Fitting a minibinder to a loop of NapF

The binder covers a largely nonpolar surface of the ferredoxin-type protein NapF from Paracoccaceae: a proline-containing loop, a neighboring loop, short stretches of strand and an arginine from a helix.

Target sequence: MTRRSLAACTSCGACAEACPETILEIAANGVALKPEVGECTFCGACADACPENVFADNWTMAHVMRISDDCLAKAGIACMTCRDVCPESAISMRPRIGVPFLPELDTGRCTGCAACSAACPAEAIHPVEKEPENV

Starting binder, 63 residues: SDWQELDAELSNGEKAFAAVFKDDGKIYASIKQGDDFETVEVDDDKKVKFKGNEIVVDYNLPP

In silico complex, binder last:
Amino acid sequence: MTRRSLAACTSCGACAEACPETILEIAANGVALKPEVGECTFCGACADACPENVFADNWTMAHVMRISDDCLAKAGIACMTCRDVCPESAISMRPRIGVPFLPELDTGRCTGCAACSAACPAEAIHPVEKEPENV
Amino acid sequence: SDWQELDAELSNGEKAFAAVFKDDGKIYASIKQGDDFETVEVDDDKKVKFKGNEIVVDYNLPP
Repeated sequence: MTRRSLAACTSCGACAEACPETILEIAANGVALKPEVGECTFCGACADACPENVFADNWTMAHVMRISDDCLAKAGIACMTCRDVCPESAISMRPRIGVPFLPELDTGRCTGCAACSAACPAEAIHPVEKEPENV
Repeated sequence: SDWQELDAELSNGEKAFAAVFKDDGKIYASIKQGDDFETVEVDDDKKVKFKGNEIVVDYNLPP
């Protein structure tokens, strides 16, 4: 989901109806992403349908994905599903002694598409807002 | 980086994933095939045993 301003959201639902991947919902504070349901394909249908200026017209997400402590690998269960599904190869498996390897997510490669979240068996991967970039 | 991901092949022709790393001056490989997972020390010939089969882990880690 590319997003300019959530404050402009009127909770009309047009974006959720338009999304072919059905990854959008209307929450208490406006439109929200359901990454565990599917991935964003960057098609732009949400931006086209929105009568307000909630969505940016560029193809960049306002968020990246983050792997939480609910991750099976953090609990000592070998899992690499998120690495296998990432289209940008943003997730690698850091090995270590005595316990299974851990996923590491490179926020610089991450597009925020949520493919990893949709595939995660523990629902451990969530979107987090990007920090402003100083260039 | 101080580790490397490899596509590995067992001596019986089956495929596995390996992550090779250094720890305390030794080389180890964390190997996963399906539900099977093991971390083993890699010998000087860049080989390990996994599930009774030999795997060549042709890593290229910095010294």

All structures and outcomes here are computed predictions, and none has been confirmed by experiment.

At the start, the binder's sheet faces the target loop from Pro95 to Phe101, while binder Trp3 and Glu5 meet the strand around target Met93. Each variant is made from, and compared with, the best design so far, called the template.

What does Ser30Asp/Ile55Ala do? The calculation favors it, and it becomes the template. On the binder's third strand, Ser30 touches only target Phe101, whereas Asp30 also meets Pro95 and hydrogen bonds to the Arg96 backbone. Binder Phe37 gains target Val99, binder Thr39 engages target Arg96 and Ile97, and binder Asp2 loses its salt bridge to target Arg94. Position 55 has no lasting contact, so anchoring of the loop by aspartate is the likelier cause, though the edits are not tested separately.

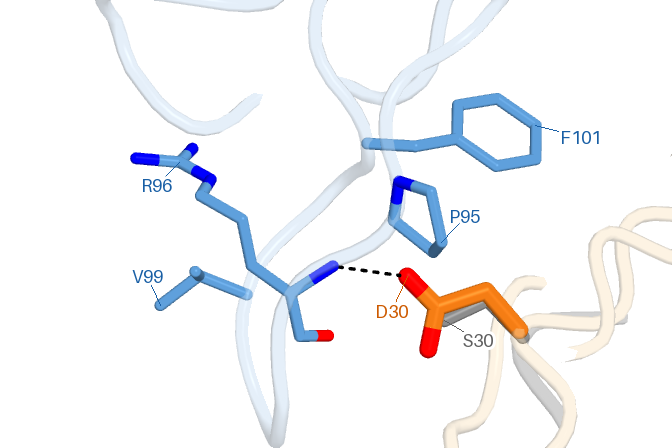
Ser30Asp, with the old side chain gray, the new one orange, and target Pro95, Arg96, Val99 and Phe101 blue. Only one of the repeated predictions is pictured each time, with dashes for its possible hydrogen bonds; some don't hold up in repeat predictions, and the text doesn't count them.

How does Asp23His/Lys49Thr fare? It comes out about level, and the template stays. On the binder's second strand, histidine rests against target Ile97 as aspartate does, suggesting that this contact needs no negative charge. Binder position 49 remains off the interface.

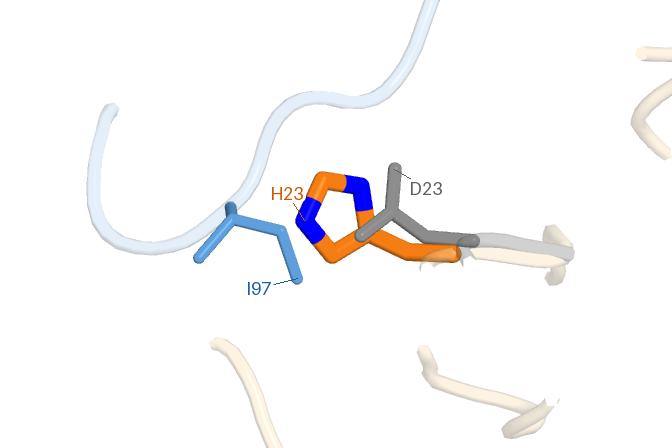
Asp23His beside target Ile97.

What follows from Glu5Leu/Phe21Tyr/Phe37Leu? It is strongly disfavored. In the template, Glu5 forms a salt bridge with target Arg83, Phe21 lies along target Pro95 to Ile97, and Phe37 covers target Ala78 and Val99 to Phe101. Losing the charge or altering either ring could be costly, but the variant has no reliable placement to inspect.

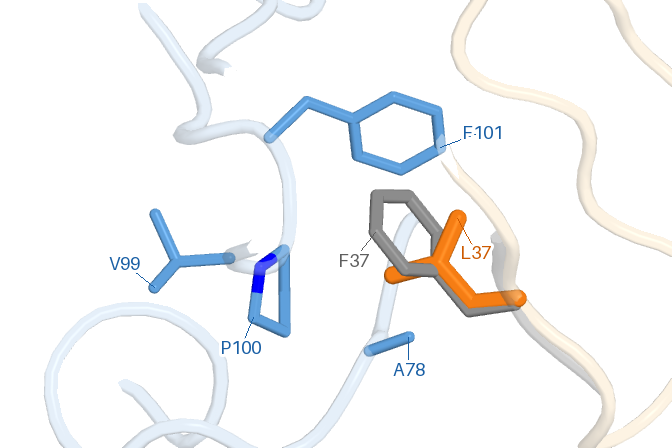
Phe37Leu laid onto the template's pose, with target Ala78, Val99, Pro100 and Phe101.

And Asp23His/Lys32Leu? The calculation is about indifferent, so neither edit is kept. His23 retains target Ile97, and Leu32, on the third strand, meets target Ala78, Met80 and Phe101 just as lysine does. Lysine probably serves here through its hydrocarbon stem, which leucine can replace.

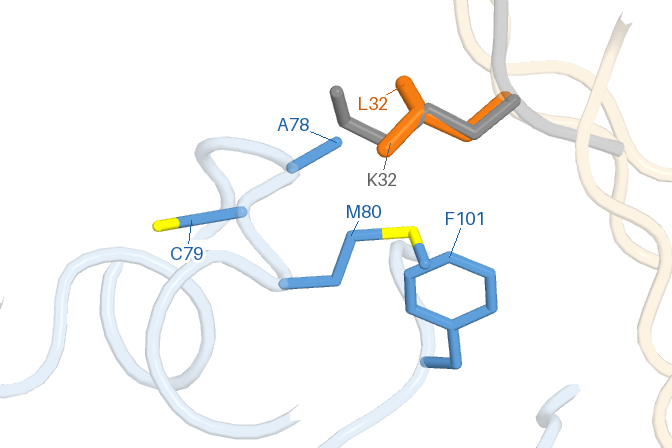
Lys32Leu near target Ala78, Cys79, Met80 and Phe101.

What happens with Asp30Asn/Lys32Gln/Phe37His? The calculation strongly disfavors it. Asn30 hydrogen bonds to the target backbone at Arg96 and Val99 but leaves Pro95. Gln32 gains target Pro100 and a bond to the Phe101 backbone but loses Met80, and His37 gives up target Ala78 and Phe101. The added hydrogen bonds apparently cannot repay the lost nonpolar packing.

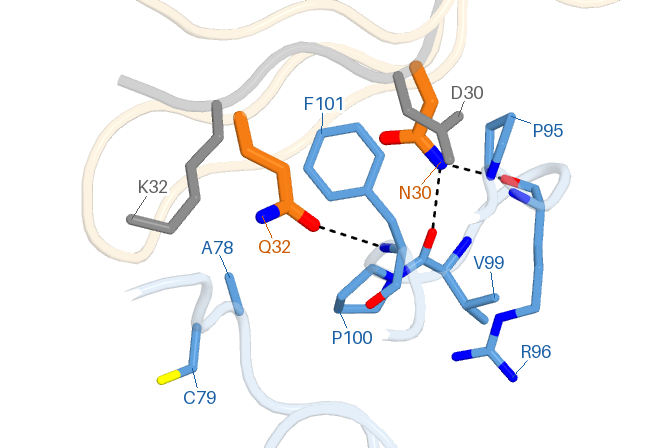
Asp30Asn and Lys32Gln among target Ala78, Pro95, Arg96, Val99 and Phe101.

Where does Asp30Asn/Lys32Ala land? It is disfavored. Asn30 keeps the contacts of aspartate this time, while the short Ala32 reaches target Phe101 but no longer Ala78 or Met80. Uncovering that patch is a plausible cost, although the lost charge at binder position 30 may also matter.

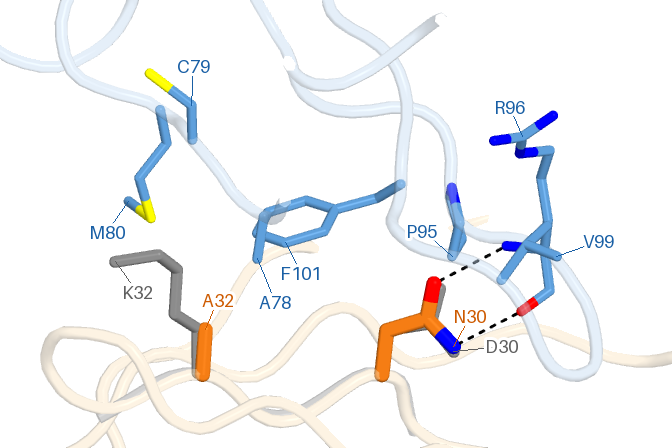
Asp30Asn and Lys32Ala with target Ala78, Met80, Pro95, Arg96 and Phe101.

What about Asp30Ser/Thr39Ser? This pair is disfavored by the calculation. Ser30 loses target Pro95 and the bond to the Arg96 backbone. On the fourth strand, Ser39 preserves threonine's bonds to the backbone of target Arg96 and Gly98, but leans on Gly98 instead of Ile97. Either smaller side chain may hold the loop less snugly.

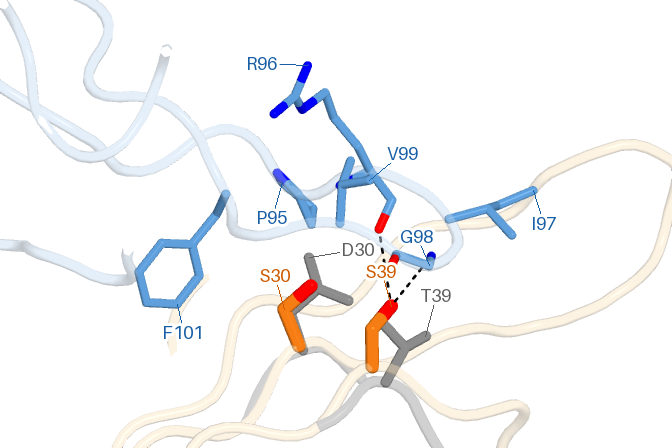
Thr39Ser and Asp30Ser along target Pro95 to Val99 and Phe101.

How does Trp3Leu/Glu5Tyr/Asp30Leu compare? It is heavily disfavored, with no dependable binding geometry. The template's Trp3, in a loop, spans target Met93 to Pro95, and both it and Glu5 hydrogen bond to the Met93 backbone. The edits remove a broad ring and the carboxylates facing target Arg83 and Arg96, and any of these losses could be responsible.

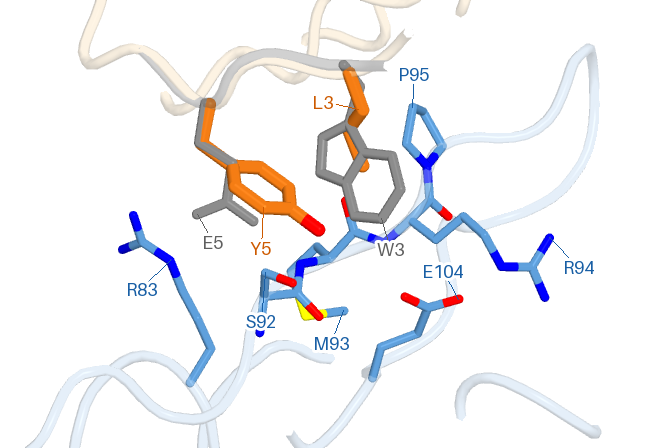
Trp3Leu and Glu5Tyr laid onto the template's pose, near target Arg83 and Ser92 to Pro95.

What comes of Lys22Arg/Asp23His/Lys32Leu? It is favored by the calculation, and all three edits enter the template. His23 still touches target Ile97, and Leu32 covers target Ala78, Met80 and Phe101. Since those two edits were neutral together, the difference points to Lys22Arg, at least in their company. Neither residue at this second-strand position steadily touches the target, so the contacts do not explain the gain.

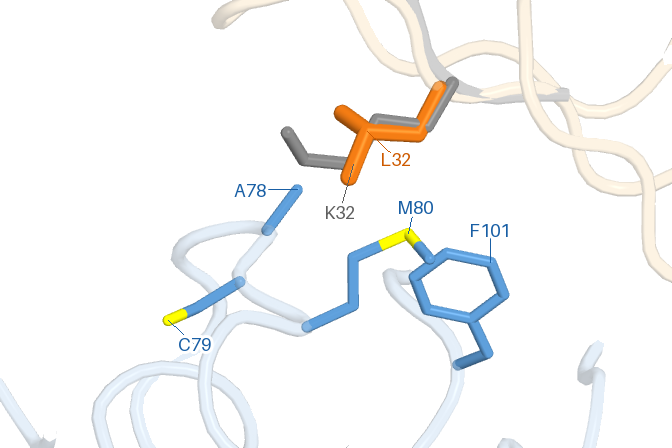
Lys32Leu facing target Ala78, Cys79, Met80 and Phe101.

What is the effect of Glu38Ala/Asp44Lys/Lys49Thr? The result is essentially unchanged, and the template stands. None of these binder positions has a lasting target contact before or after, which may be why the shift in charge is tolerated.

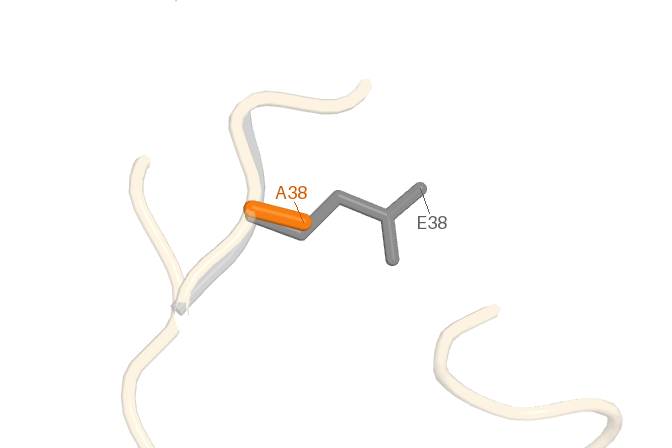
Glu38Ala, with no target residue close enough to draw.

How does Phe21Leu/Tyr28Lys/Phe37Leu turn out? The calculation disfavors it by a wide margin and cannot place it with confidence. In the template, Phe21 and Tyr28 both contact target Ile97, while Phe37 covers the loop farther along. Replacing these rings probably strips away much of the surface on which the loop rests.

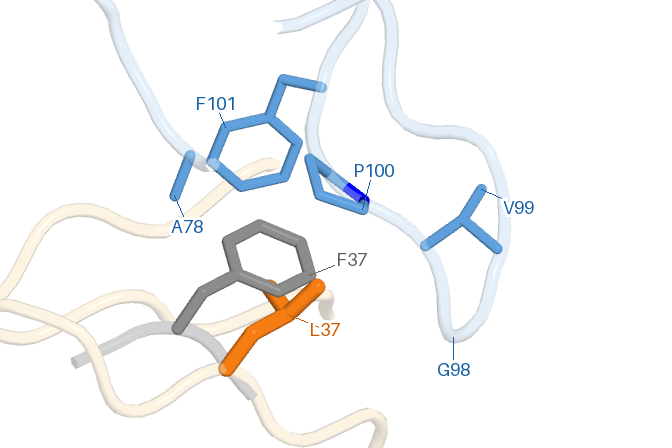
Phe37Leu beside target Ala78 and Gly98 to Phe101.

And Glu5Met/Phe17Ile/Phe37Leu? It is strongly disfavored, and its position on the target is uncertain. The template's Phe17, on the second strand, sits among target Met80, Arg83, Met93 and Phe101. Isoleucine may fill that space poorly, but the variant also shrinks binder residue 37 and loses the charge that pairs with target Arg83.

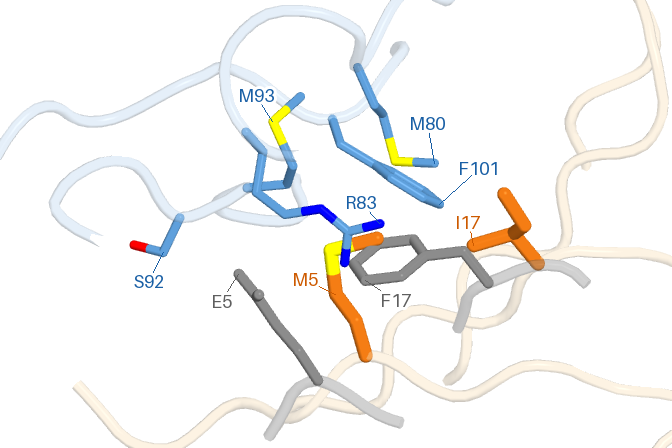
Glu5Met and Phe17Ile with target Met80, Arg83, Ser92, Met93 and Phe101.

What does Asp30Lys/Phe37Val/Thr39Asn bring? It is sharply disfavored, and no trustworthy complex emerges. The template's Asp30 and Thr39 both hydrogen bond to the backbone of target Arg96. A lysine side chain cannot accept hydrogen bonds, asparagine differs from threonine in shape, and valine covers less than phenylalanine, so each edit may contribute.

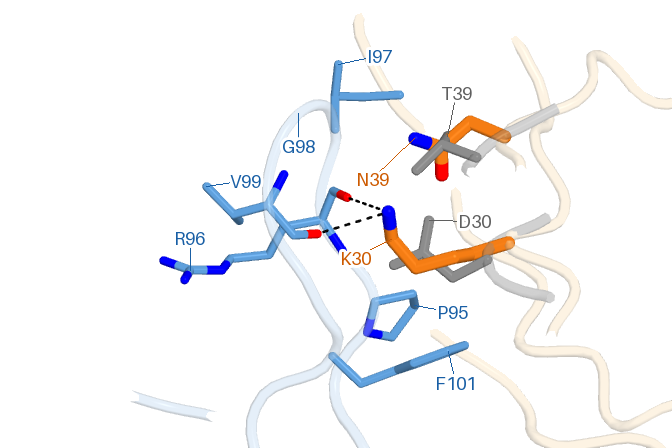
Asp30Lys and Thr39Asn near target Pro95 to Val99 and Phe101.

Where does Glu5Ser/Ala19Gly/Phe37Tyr fall? The calculation strongly disfavors it, leaving the new contacts unresolved. Glycine removes the methyl group that Ala19, on the second strand, sets against target Pro95 and Phe101. Serine cannot form the salt bridge to target Arg83, and tyrosine adds a hydroxyl near nonpolar residues. The share of each edit is unknown.

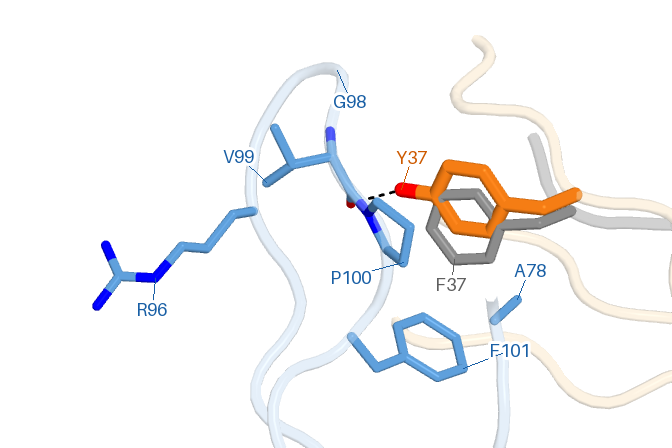
Phe37Tyr with target Ala78, Arg96 and Gly98 to Phe101.

How about Trp3Val/Ala19Ile/Phe37Lys? It is heavily disfavored and has no reliable docked arrangement. The rings that cover target Met93 to Pro95 and Val99 to Phe101 are gone, and isoleucine may crowd the space that alanine occupies beside target Pro95.

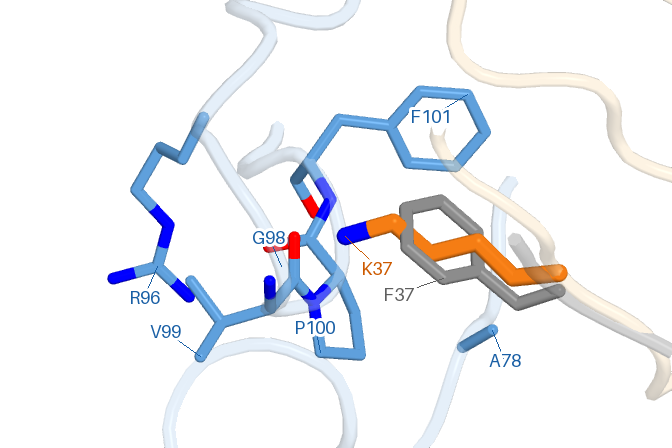
Phe37Lys laid onto the template's pose, with target Ala78, Arg96 and Gly98 to Phe101.

What happens with Ala19Val/Asp30Lys? It is strongly disfavored by the calculation, which finds no convincing placement. The template's Ala19 and Asp30 both contact target Pro95 and Phe101. Larger side chains may push the loop away, and lysine probably forfeits the bond to the target's Arg96 backbone.

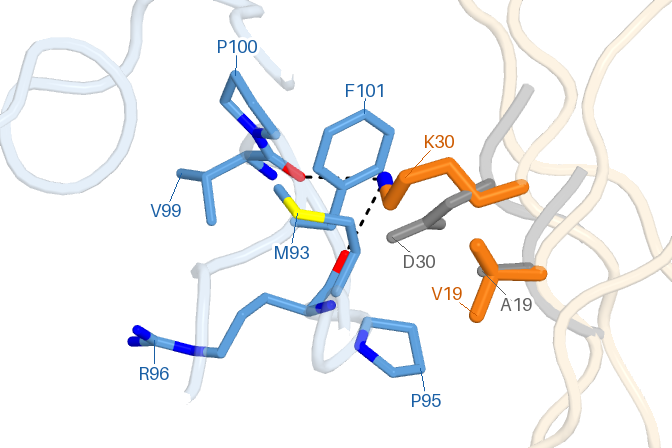
Asp30Lys and Ala19Val among target Met93, Pro95, Arg96 and Phe101.

The best design carries Lys22Arg/Asp23His/Ser30Asp/Lys32Leu/Ile55Ala. The calculation strongly favors it over the start, and its interface is predicted with confidence.

Final binder: SDWQELDAELSNGEKAFAAVFRHDGKIYADILQGDDFETVEVDDDKKVKFKGNEAVVDYNLPP

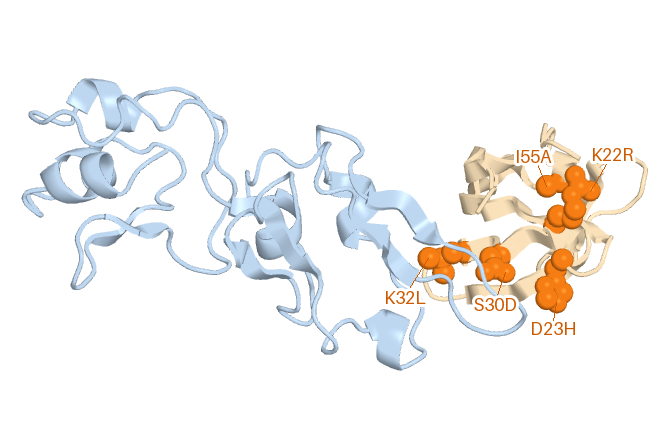
The final complex, with the target pale blue, the binder pale orange and the side chains that differ from the start as orange spheres.

Against this target, the predictions favor an aromatic platform with well-placed polar anchors. On the binder, Trp3 and Phe17 cover the area around target Met93, Phe21 and Tyr28 support target Ile97, and Phe37 covers target Val99 to Phe101. The anchors are Glu5, paired with target Arg83, and Asp30 and Thr39, bonded to the target loop's backbone. Binder position 19 appears to suit a small alanine, and position 32 a side chain with enough hydrocarbon to reach target Met80, such as leucine or lysine. Position 23 accepts aspartate or histidine, and Arg22 appears to help without a steady contact.

The predictions argue against shrinking the rings or making them polar, removing the carboxylates at binder positions 5 and 30, and adding bulk at 19 or 30. Because every variant combines edits, these preferences are firmer as a pattern than for any single position.